The target is an HMA domain-containing protein from Actinomycetes.

Target sequence: MAENIDRTTVLKVSGLTCSNCVRHVSEELEEVEGVKNVSVILNKGGVSDVMVVSDVHLDDQALADAVDEAGNYTLEAIERDE

Starting antibody Fv, numbered sequentially along each chain: VH: QVQLQESGPGLVKPSETLSLTCTVSGGSISISVDPWGWIRQPPGKGLEWIGSIDDDGTTYYNPSLKSRVTISVDTSKNQFSLKMNSMTAADTAVYYCARGLAVIIFSPPGYLSVIFIYWGQGTLVTVSS VL: QSALTQPPSVSGAPGQRVAISCTGSSAIILDYSHVHWYQQLPRTAPKLLIYGYIVRHSGVPDRFSGSQSGTSASLVITGLQPEDEADYFCQSYDHDSKSNVFGTGTKVTVL

Modelled complex:
């Protein structure tokens, strides 16, 4: 009965410096199967929080590949509310 | 660590204009991509967002206050300011300045969703004849 | 009127769990608007606790956590401490009014 349970996966990403970087990361993550939306809390010069909402578990490698495709960024950690 | 300090008059007469300044130290307004904001709290009540300004000078205002609010930045003094016209007793509150982080949603642009991470100590402004 | 409703007060003994709800319309919570939480100790400015539903701000103890379900979000404090006695506010973004909106506030009392 609880079929519409969203979960948030937080990607800790360094190297994001501007809105264009955020757009590229967001676009690649939106292409990962199961992703409903992406938002970014930009911390220029540090570790930004990339919030990925889905209704399924997102594979670590799929998330890492999406960040890598977006540009020269470093995925520091994946934090889950599971 | 970034610190913020509000300054301005504690007493304003009805119908007059409130002018507040926030002085920022431990960081620079001119090199930040983050928004800066004004929030108020009537005594014993909740918080109300007044408005925000980002580093390129774009302003965002609470629609209920927009007609009488102006927020500006003076980068040479590392300060940002609030002007609020036509003050009434209902505007009596503690006024806070704050530095925020922008939440960037991958959707049509035109929003400034803000998380307020550093707050000034607040300054009480009383509107009384 | 404010679209984010919180209970006016909650209480618990030291070591207990308390939960604070924040309820809004789908335009505020379900429309990809994140919920943030602030603590306000008596006569001080608010301090950020939780942002983006679940992320603890730097220095915030892990006994503070956040969650969301439907048009409601919750702040949970486990292992309640005397220093947690404060007012707590949620915040989100209302896409209809293009406004940052705070909740009505909840006073936590430690018995």
């Amino acid at each position: 009965m609880a079929e519409n349970i969203d979960r948030t996966t937080v990607l800790k990403v360094s190297g994001l410096t501007c809105s264009n970087c955020v757009r590229h990361v967001s676009e690649e993550l939106e292409e990962v199967e199961g992703v409903k939306n992406v938002s970014v809390i930009l911390n220029k010069g540090g570790v930004s929080d990339v919030m990925v909402v889905s209704d399924v578990h997102l594979d670590d490698q799929a998330l890492a590949d999406a960040v890598d495709e977006a540009g020269n960024y470093t995925l520091e950690a994946i934090e889950r509310d599971e | 660590q970034v610190q913020l300090q509000e300054s301005g008059p504690g007493l304003v007469k009805p119908s007059e204009t409130l002018s507040l300044t926030c002085t920022v130290s431990g960081g620079s307004i001119s090199i930040s991509v983050d928004p800066w904001g004004w929030i108020r709290q009537p005594p014993g009540k909740g918080l109300e967002w007044i408005g925000s300004i980002d580093d390129d000078g774009t302003t965002y205002y609470n629609p209920s206050l927009k007609s009488r609010v102006t927020i500006s930045v003076d980068t040479s003094k590392n300060q940002f300011s609030l002007k609020m016209n036509s003050m009434t007793a209902a505007d009596t509150a503690v006024y806070y300045c704050a530095r925020g982080l922008a939440v960037i949603i991958f959707s049509p642009p035109g929003y400034l969703s803000v998380i307020f991470i550093y707050w000034g100590q607040g300054t009480l402004v009383t509107v009384s004849s | 009127q404010s679209a984010l409703t919180q209970p006016p007060s909650v209480s618990g003994a030291p070591g207990q769990r308390v939960a604070i709800s924040c309820t809004g319309s789908s335009a505020i919570i379900l429309d990809y608007s994140h919920v943030h939480w602030y603590q306000q100790l008596p006569r001080t400015a608010p301090k950020l606790l939780i942002y983006g539903y679940i992320v603890r701000h730097s220095g915030v103890p892990d006994r503070f956590s956040g969650s969301q379900s439907g048009t409601s979000a919750s702040l949970v404090i486990t292992g309640l401490q005397p220093e947690d006695e404060a007012d707590y506010f949620c915040q989100s973004y209302d896409h209809d009014s293009k406004s940052n909106v705070f909740g009505t506030g909840t006073k936590v009392t430690v018995l």

All structures here are computed, and each change in binding reflects how a model rates the variant's predicted interface, not a measurement.

## Step 1: light Y51L

Light Y51L leaves predicted affinity about the same. The framework tyrosine lies against target I41 and D49 and hydrogen bonds to D49. Leucine keeps only I41, while heavy A102 gains a backbone bond to target L42, which may compensate. The starting design remains the parent sequence.

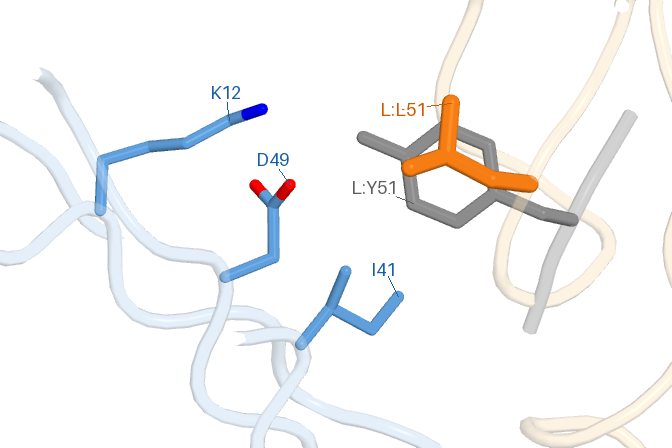
Light Y51L near target K12, I41 and D49, with the old side chain gray, the new one orange and target residues blue, as in all close-ups. Each close-up shows one of several predicted models, with close polar atoms joined by dashes; some don't hold up in repeat predictions, and the text doesn't count them.

## Step 2: light Y53N

With light Y53N, predicted affinity increases. The CDR-L2 tyrosine only grazes target strand residue T8, whereas asparagine sits against it and forms a hydrogen bond. Light I54 also reaches target R80, and the light G70 backbone bonds to target D6. A compact polar side chain seems to let this region settle closer. This variant becomes the parent sequence.

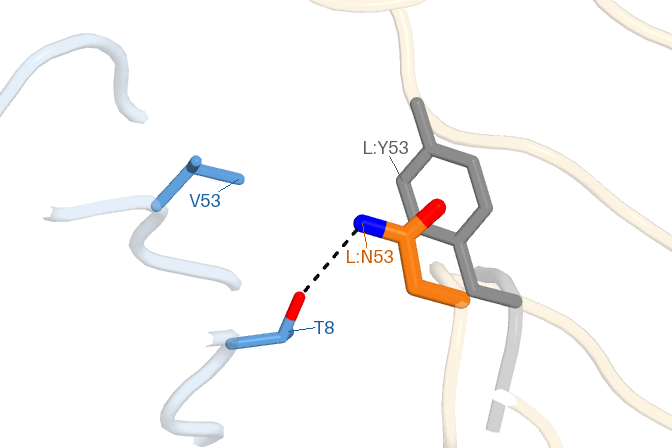
Light Y53N beside target T8 and V53.

## Step 3: heavy V103L, light I54V

Heavy V103L with light I54V comes out behind in the prediction. In CDR-H3, leucine adds target S39 and M51 to the I41 contact. In CDR-L2, the shorter valine keeps target T8 and D81 but loses V10, E79 and R80. Either mutation could be responsible, and both are dropped.

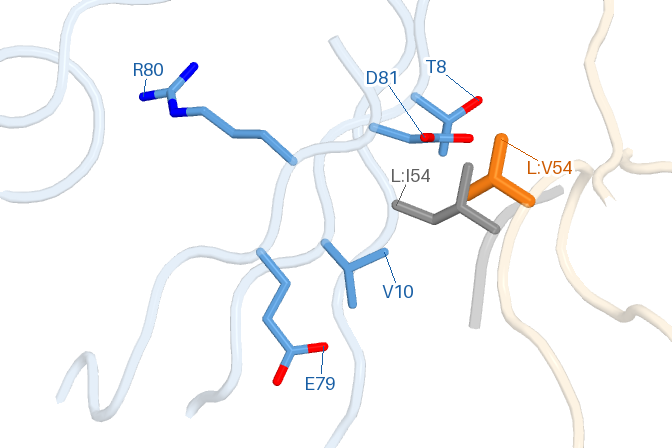
Light I54V with target T8, V10, E79, R80 and D81.

## Step 4: heavy A102T, light Y51F and G52P

Together, heavy A102T, light Y51F and light G52P are predicted to destabilize the complex severely. The model cannot place this variant reliably, so its contacts are unknown. Phenylalanine lacks the hydroxyl that bonds to target D49, but so does the tolerated leucine. Crowding at the two small residues, or backbone strain from proline, seems likelier. The parent sequence stays.

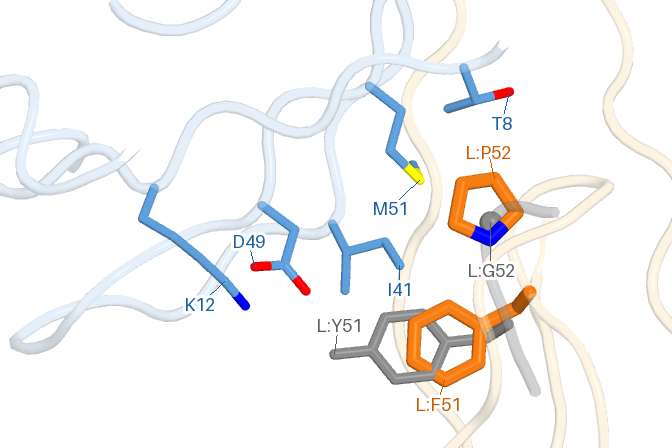
Light Y51F and G52P with target T8, K12, I41, D49 and M51.

## Step 5: heavy F106E

Predicted affinity holds steady with heavy F106E. This CDR-H3 position faces a target helix, where phenylalanine touches V22 and R23 and glutamate touches R23 and S26. The ring appears dispensable, but the mutation is not carried forward.

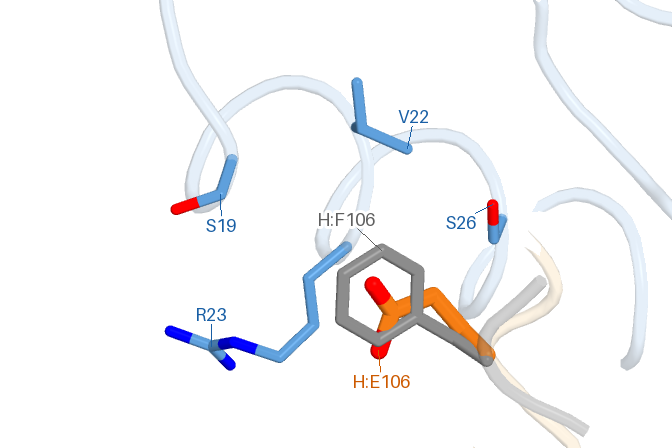
Heavy F106E against target S19, V22, R23 and S26.

## Step 6: heavy L101I, F106Y and S107H

Heavy L101I, F106Y and S107H make no appreciable difference to the prediction. Isoleucine loosens the contact with target I41, tyrosine keeps R23 but loses V22, and histidine gives up serine's faint contact with E30. These CDR-H3 losses seem tolerable, and the parent sequence is unchanged.

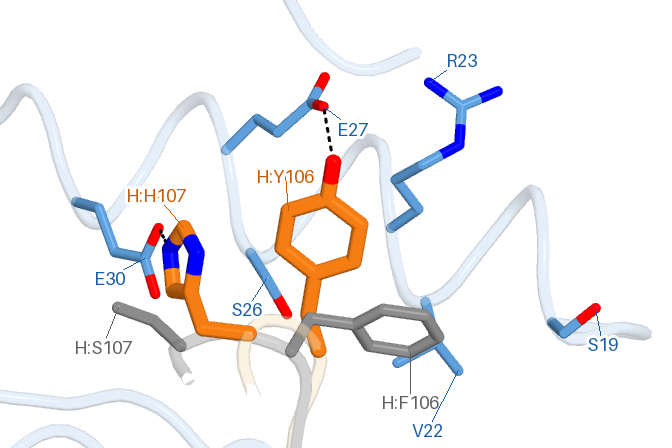
Heavy F106Y and S107H near target S19, V22, R23, S26, E27 and E30.

## Step 7: light L30I, S33L and H34G

The CDR-L1 mutations light L30I, S33L and H34G come out level in the prediction. Hydrogen bonds from light L30 to target N37 and from light H34 to target S39 disappear, and the new light L33 only brushes target M51. Heavy I104 and I105 gain contacts with target L42 and S39, perhaps offsetting this. None is kept.

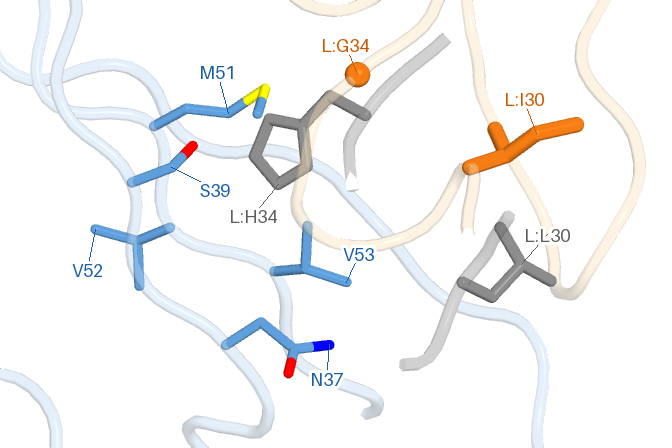
Light H34G and L30I with target N37, S39, M51, V52 and V53.

## Step 8: light V55R

Predicted affinity decreases sharply with light V55R. Arginine keeps valine's contact with target V10 and forms salt bridges with D49 and E79, but it also brings positive charge close to K12. Light Y51 loses target D49, and light I54 loses target R80. Repulsion and disturbed neighbors probably outweigh the salt bridges, and valine stays.

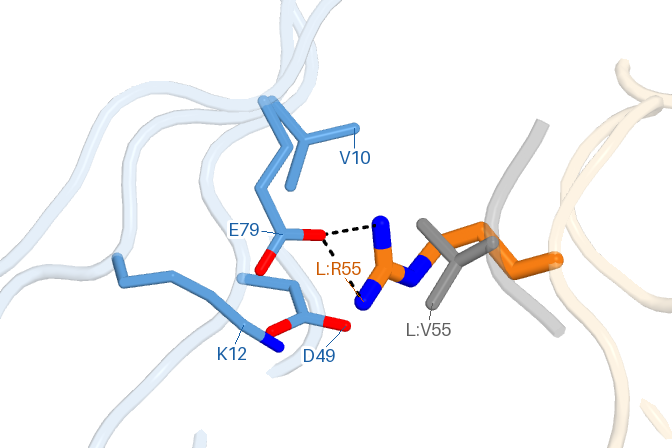
Light V55R among target V10, K12, D49 and E79.

## Step 9: heavy I104T and I115E, light Y51T

Heavy I104T, heavy I115E and light Y51T come out far behind in the prediction, with no dependable model of the complex. In the parent sequence, heavy I104 contacts target V22 and pairs with the V40 backbone, while heavy I115 and light Y51 both cover target I41. Making all three more polar plausibly strips this hydrophobic surface of its partners. The set is discarded.

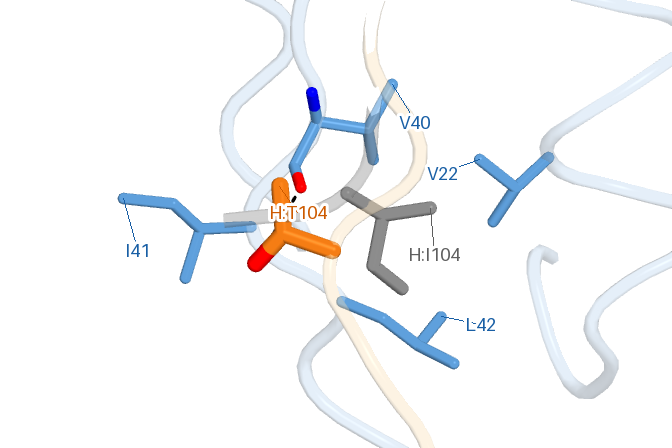
Heavy I104T near target V22, V40, I41 and L42.

## Step 10: light Y32S and V55L

Light Y32S plus V55L has little effect on predicted affinity and is not retained. Serine loses a marginal contact with target N37. Leucine keeps target V10 and reaches D49, while light Y51 lets go of D49. Arginine causes that loss too, so its penalty more likely comes from its charge or length.

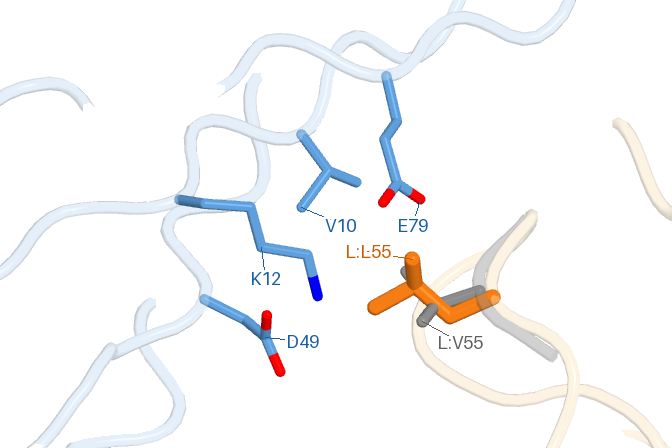
Light V55L with target V10, K12, D49 and E79.

## Step 11: heavy L101M, light Y51R and G52H

Combining heavy L101M with light Y51R and G52H is predicted to destabilize the complex. All three new residues touch target I41, and histidine also meets M51. Arginine forms a salt bridge with target D49 but lies near the like-charged K12. Heavy I115 loses target I41, and light N53 and I54 loosen on T8 and V10, suggesting crowding. The parent sequence stands.

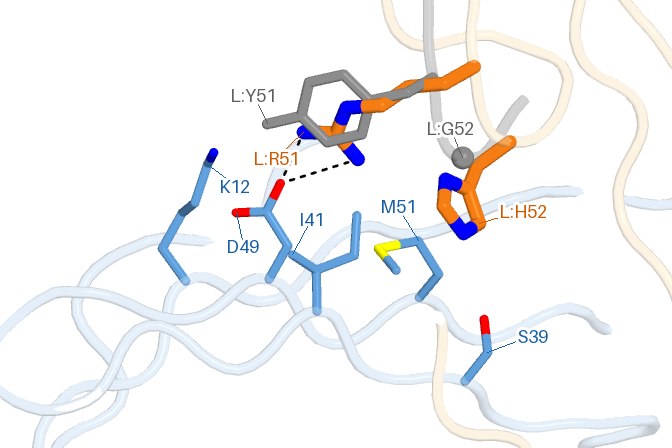
Light Y51R and G52H with target K12, S39, I41, D49 and M51.

## Step 12: heavy F106M, light Y51P and I54R

Predicted affinity decreases for heavy F106M with light Y51P and I54R, and the binder shifts position. Methionine gains a backbone bond to target V38, but proline loses D49, and arginine trades isoleucine's broad contact for a salt bridge with D81. The bonds to target T8 and D6 also break. Weaker anchoring around CDR-L2 may explain the result, and the variant is dropped.

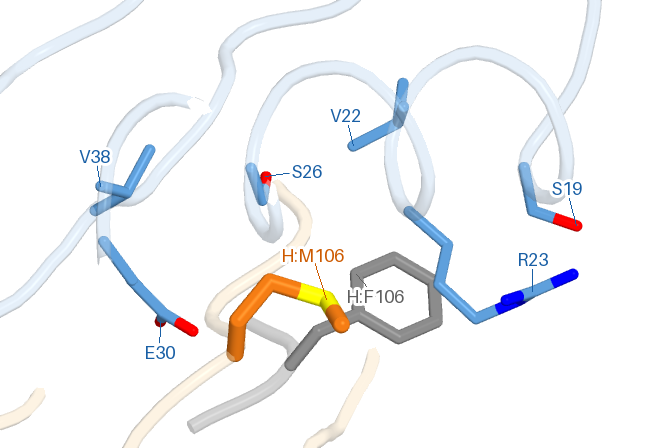
Heavy F106M near target S19, V22, R23, S26, E30 and V38.

## Step 13: heavy V33L

Heavy V33L neither gains nor loses ground in the prediction. The CDR-H1 valine skims target loop residue K44, and leucine makes no lasting contact. Extra hydrophobic bulk seems to offer nothing beside this lysine, so the parent sequence is retained.

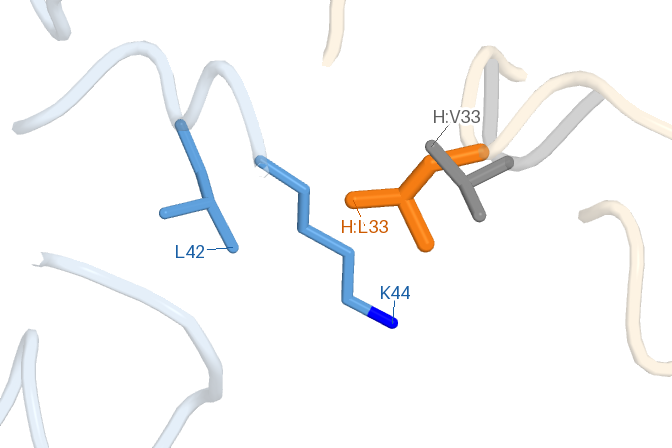
Heavy V33L near target L42 and K44.

## Step 14: heavy S107Y, light N53L and I54H

With heavy S107Y, light N53L and light I54H, predicted affinity decreases steeply. Tyrosine finds no stable partner. Leucine still touches target T8 but cannot supply asparagine's hydrogen bond, and histidine keeps only a trace of contact with V10. Light V55 and G70 lose target V10 and D6. The loosening around CDR-L2 is the likely cause, and nothing is carried forward.

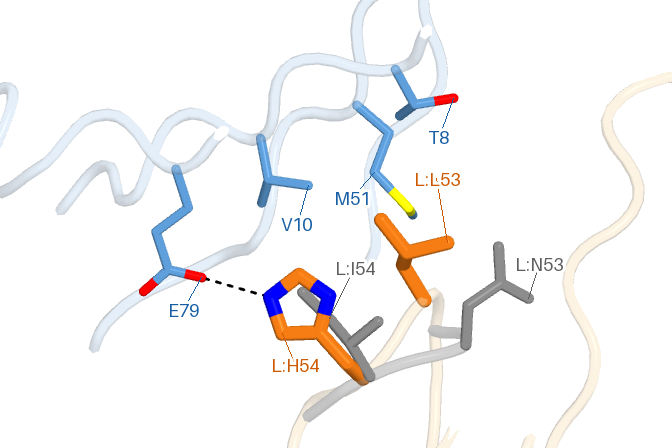
Light I54H and N53L with target T8, V10, M51 and E79, the old binder overlaid on the new pose.

## Step 15: heavy V33D, light L30V

Heavy V33D with light L30V comes out ahead in the prediction. Aspartate forms a salt bridge with target K44, and heavy I104 gains target L42, while light position 30 loses its backbone bond to target N37. The charge pairing is an appealing explanation, although neither mutation is tested alone. Both enter the parent sequence.

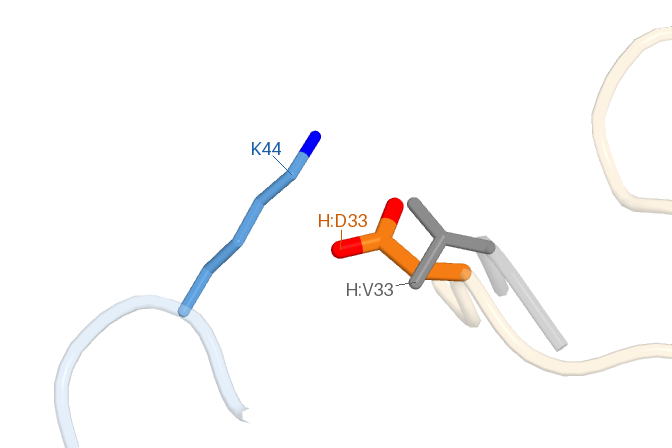
Heavy V33D beside target K44.

## Step 16: heavy D34Q and I105T, light H34G

Heavy D34Q, heavy I105T and light H34G are together predicted to stabilize the complex. None makes a firm contact itself, but light Y32 now rests on target N37 and makes a backbone bond to S39, and light I54 contacts target E79. Smaller side chains may let CDR-L1 approach the strand, though H34G brings no gain in its earlier combination. All three join the parent sequence.

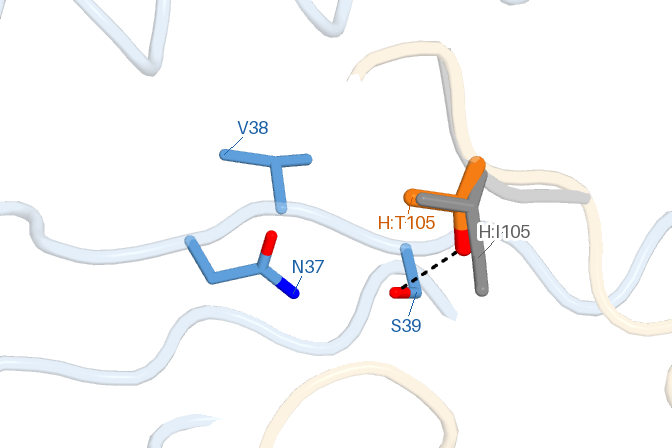
Heavy I105T along target N37, V38 and S39.

## Step 17: heavy V103L

On its own, heavy V103L decreases predicted affinity. Leucine presses on target S39 and I41, which valine touches only lightly, so the contacts do not explain the decline. The same mutation may have contributed in step 3. Valine is kept.

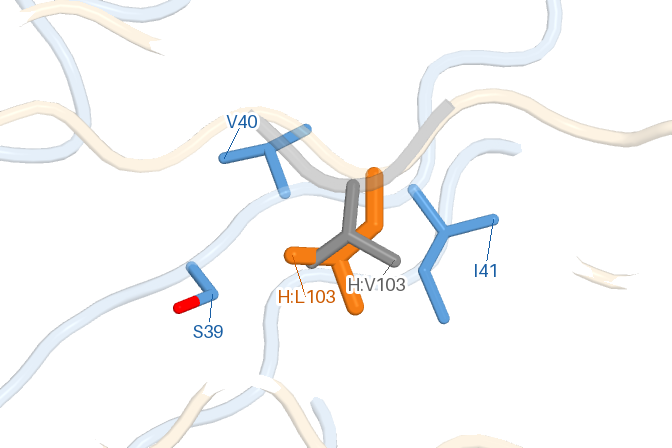
Heavy V103L against target S39, V40 and I41.

## Step 18: heavy W36L and F106E, light Y32L

Predicted affinity increases with heavy W36L, heavy F106E and light Y32L. Heavy position 36 stays clear of the target. Glutamate adds target S26 to the V22 and R23 contacts, and heavy S107 gains a hydrogen bond to target E30. Light L32 keeps the target N37 contact and S39 bond but loses the N37 bond. F106E alone is neutral in step 5, so the source of the gain is uncertain. All three are kept.

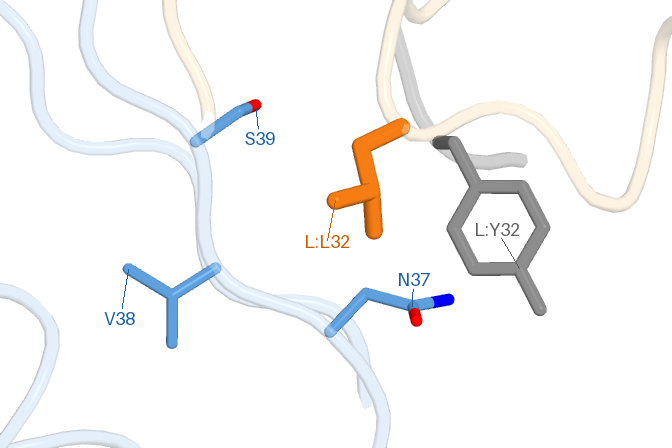
Light Y32L beside target N37, V38 and S39.

## Final design

The step 18 variant is the best overall, far ahead of the start in the prediction and with a confidently modelled interface. It carries heavy V33D, D34Q, W36L, I105T and F106E, and light L30V, Y32L, H34G and Y53N.

Final sequence: VH: QVQLQESGPGLVKPSETLSLTCTVSGGSISISDQPLGWIRQPPGKGLEWIGSIDDDGTTYYNPSLKSRVTISVDTSKNQFSLKMNSMTAADTAVYYCARGLAVITESPPGYLSVIFIYWGQGTLVTVSS VL: QSALTQPPSVSGAPGQRVAISCTGSSAIIVDLSGVHWYQQLPRTAPKLLIYGNIVRHSGVPDRFSGSQSGTSASLVITGLQPEDEADYFCQSYDHDSKSNVFGTGTKVTVL

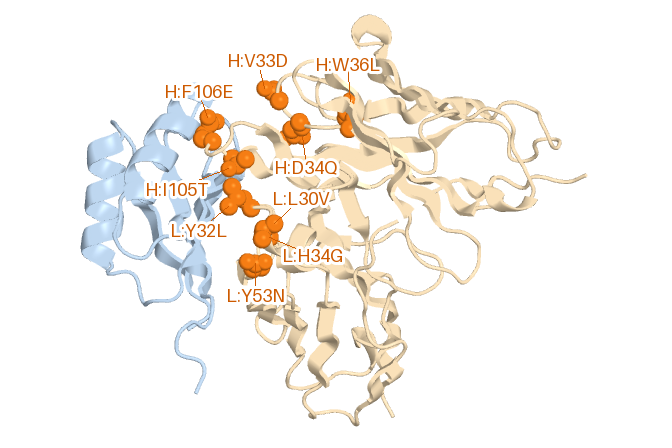
The final complex, with the target pale blue, the binder pale orange and side chains that differ from the start as orange spheres.

## What the target wants

The predictions favor hydrophobic cover for target I41 from heavy L101, heavy I115 and light Y51. Alongside it, heavy I104 contacts target V22 and L42 and pairs with the V40 backbone. In CDR-L2, they favor a small hydrogen-bonding residue at light 53 for target T8, isoleucine at light 54 across T8, V10 and E79 to D81, and a modest aliphatic residue at light 55 for V10.

Around the edges, the favored design places an acid at heavy 33 opposite target K44, glutamate and serine at heavy 106 and 107 along the helix, and the light 32 backbone against target S39. These contacts arise in combined mutations, so their individual value is uncertain.

The predictions disfavor arginine near target K12, even when it reaches D49, and leucine in place of heavy V103. Combinations that replace light G52 or I54, or make the hydrophobic center polar, also fall behind.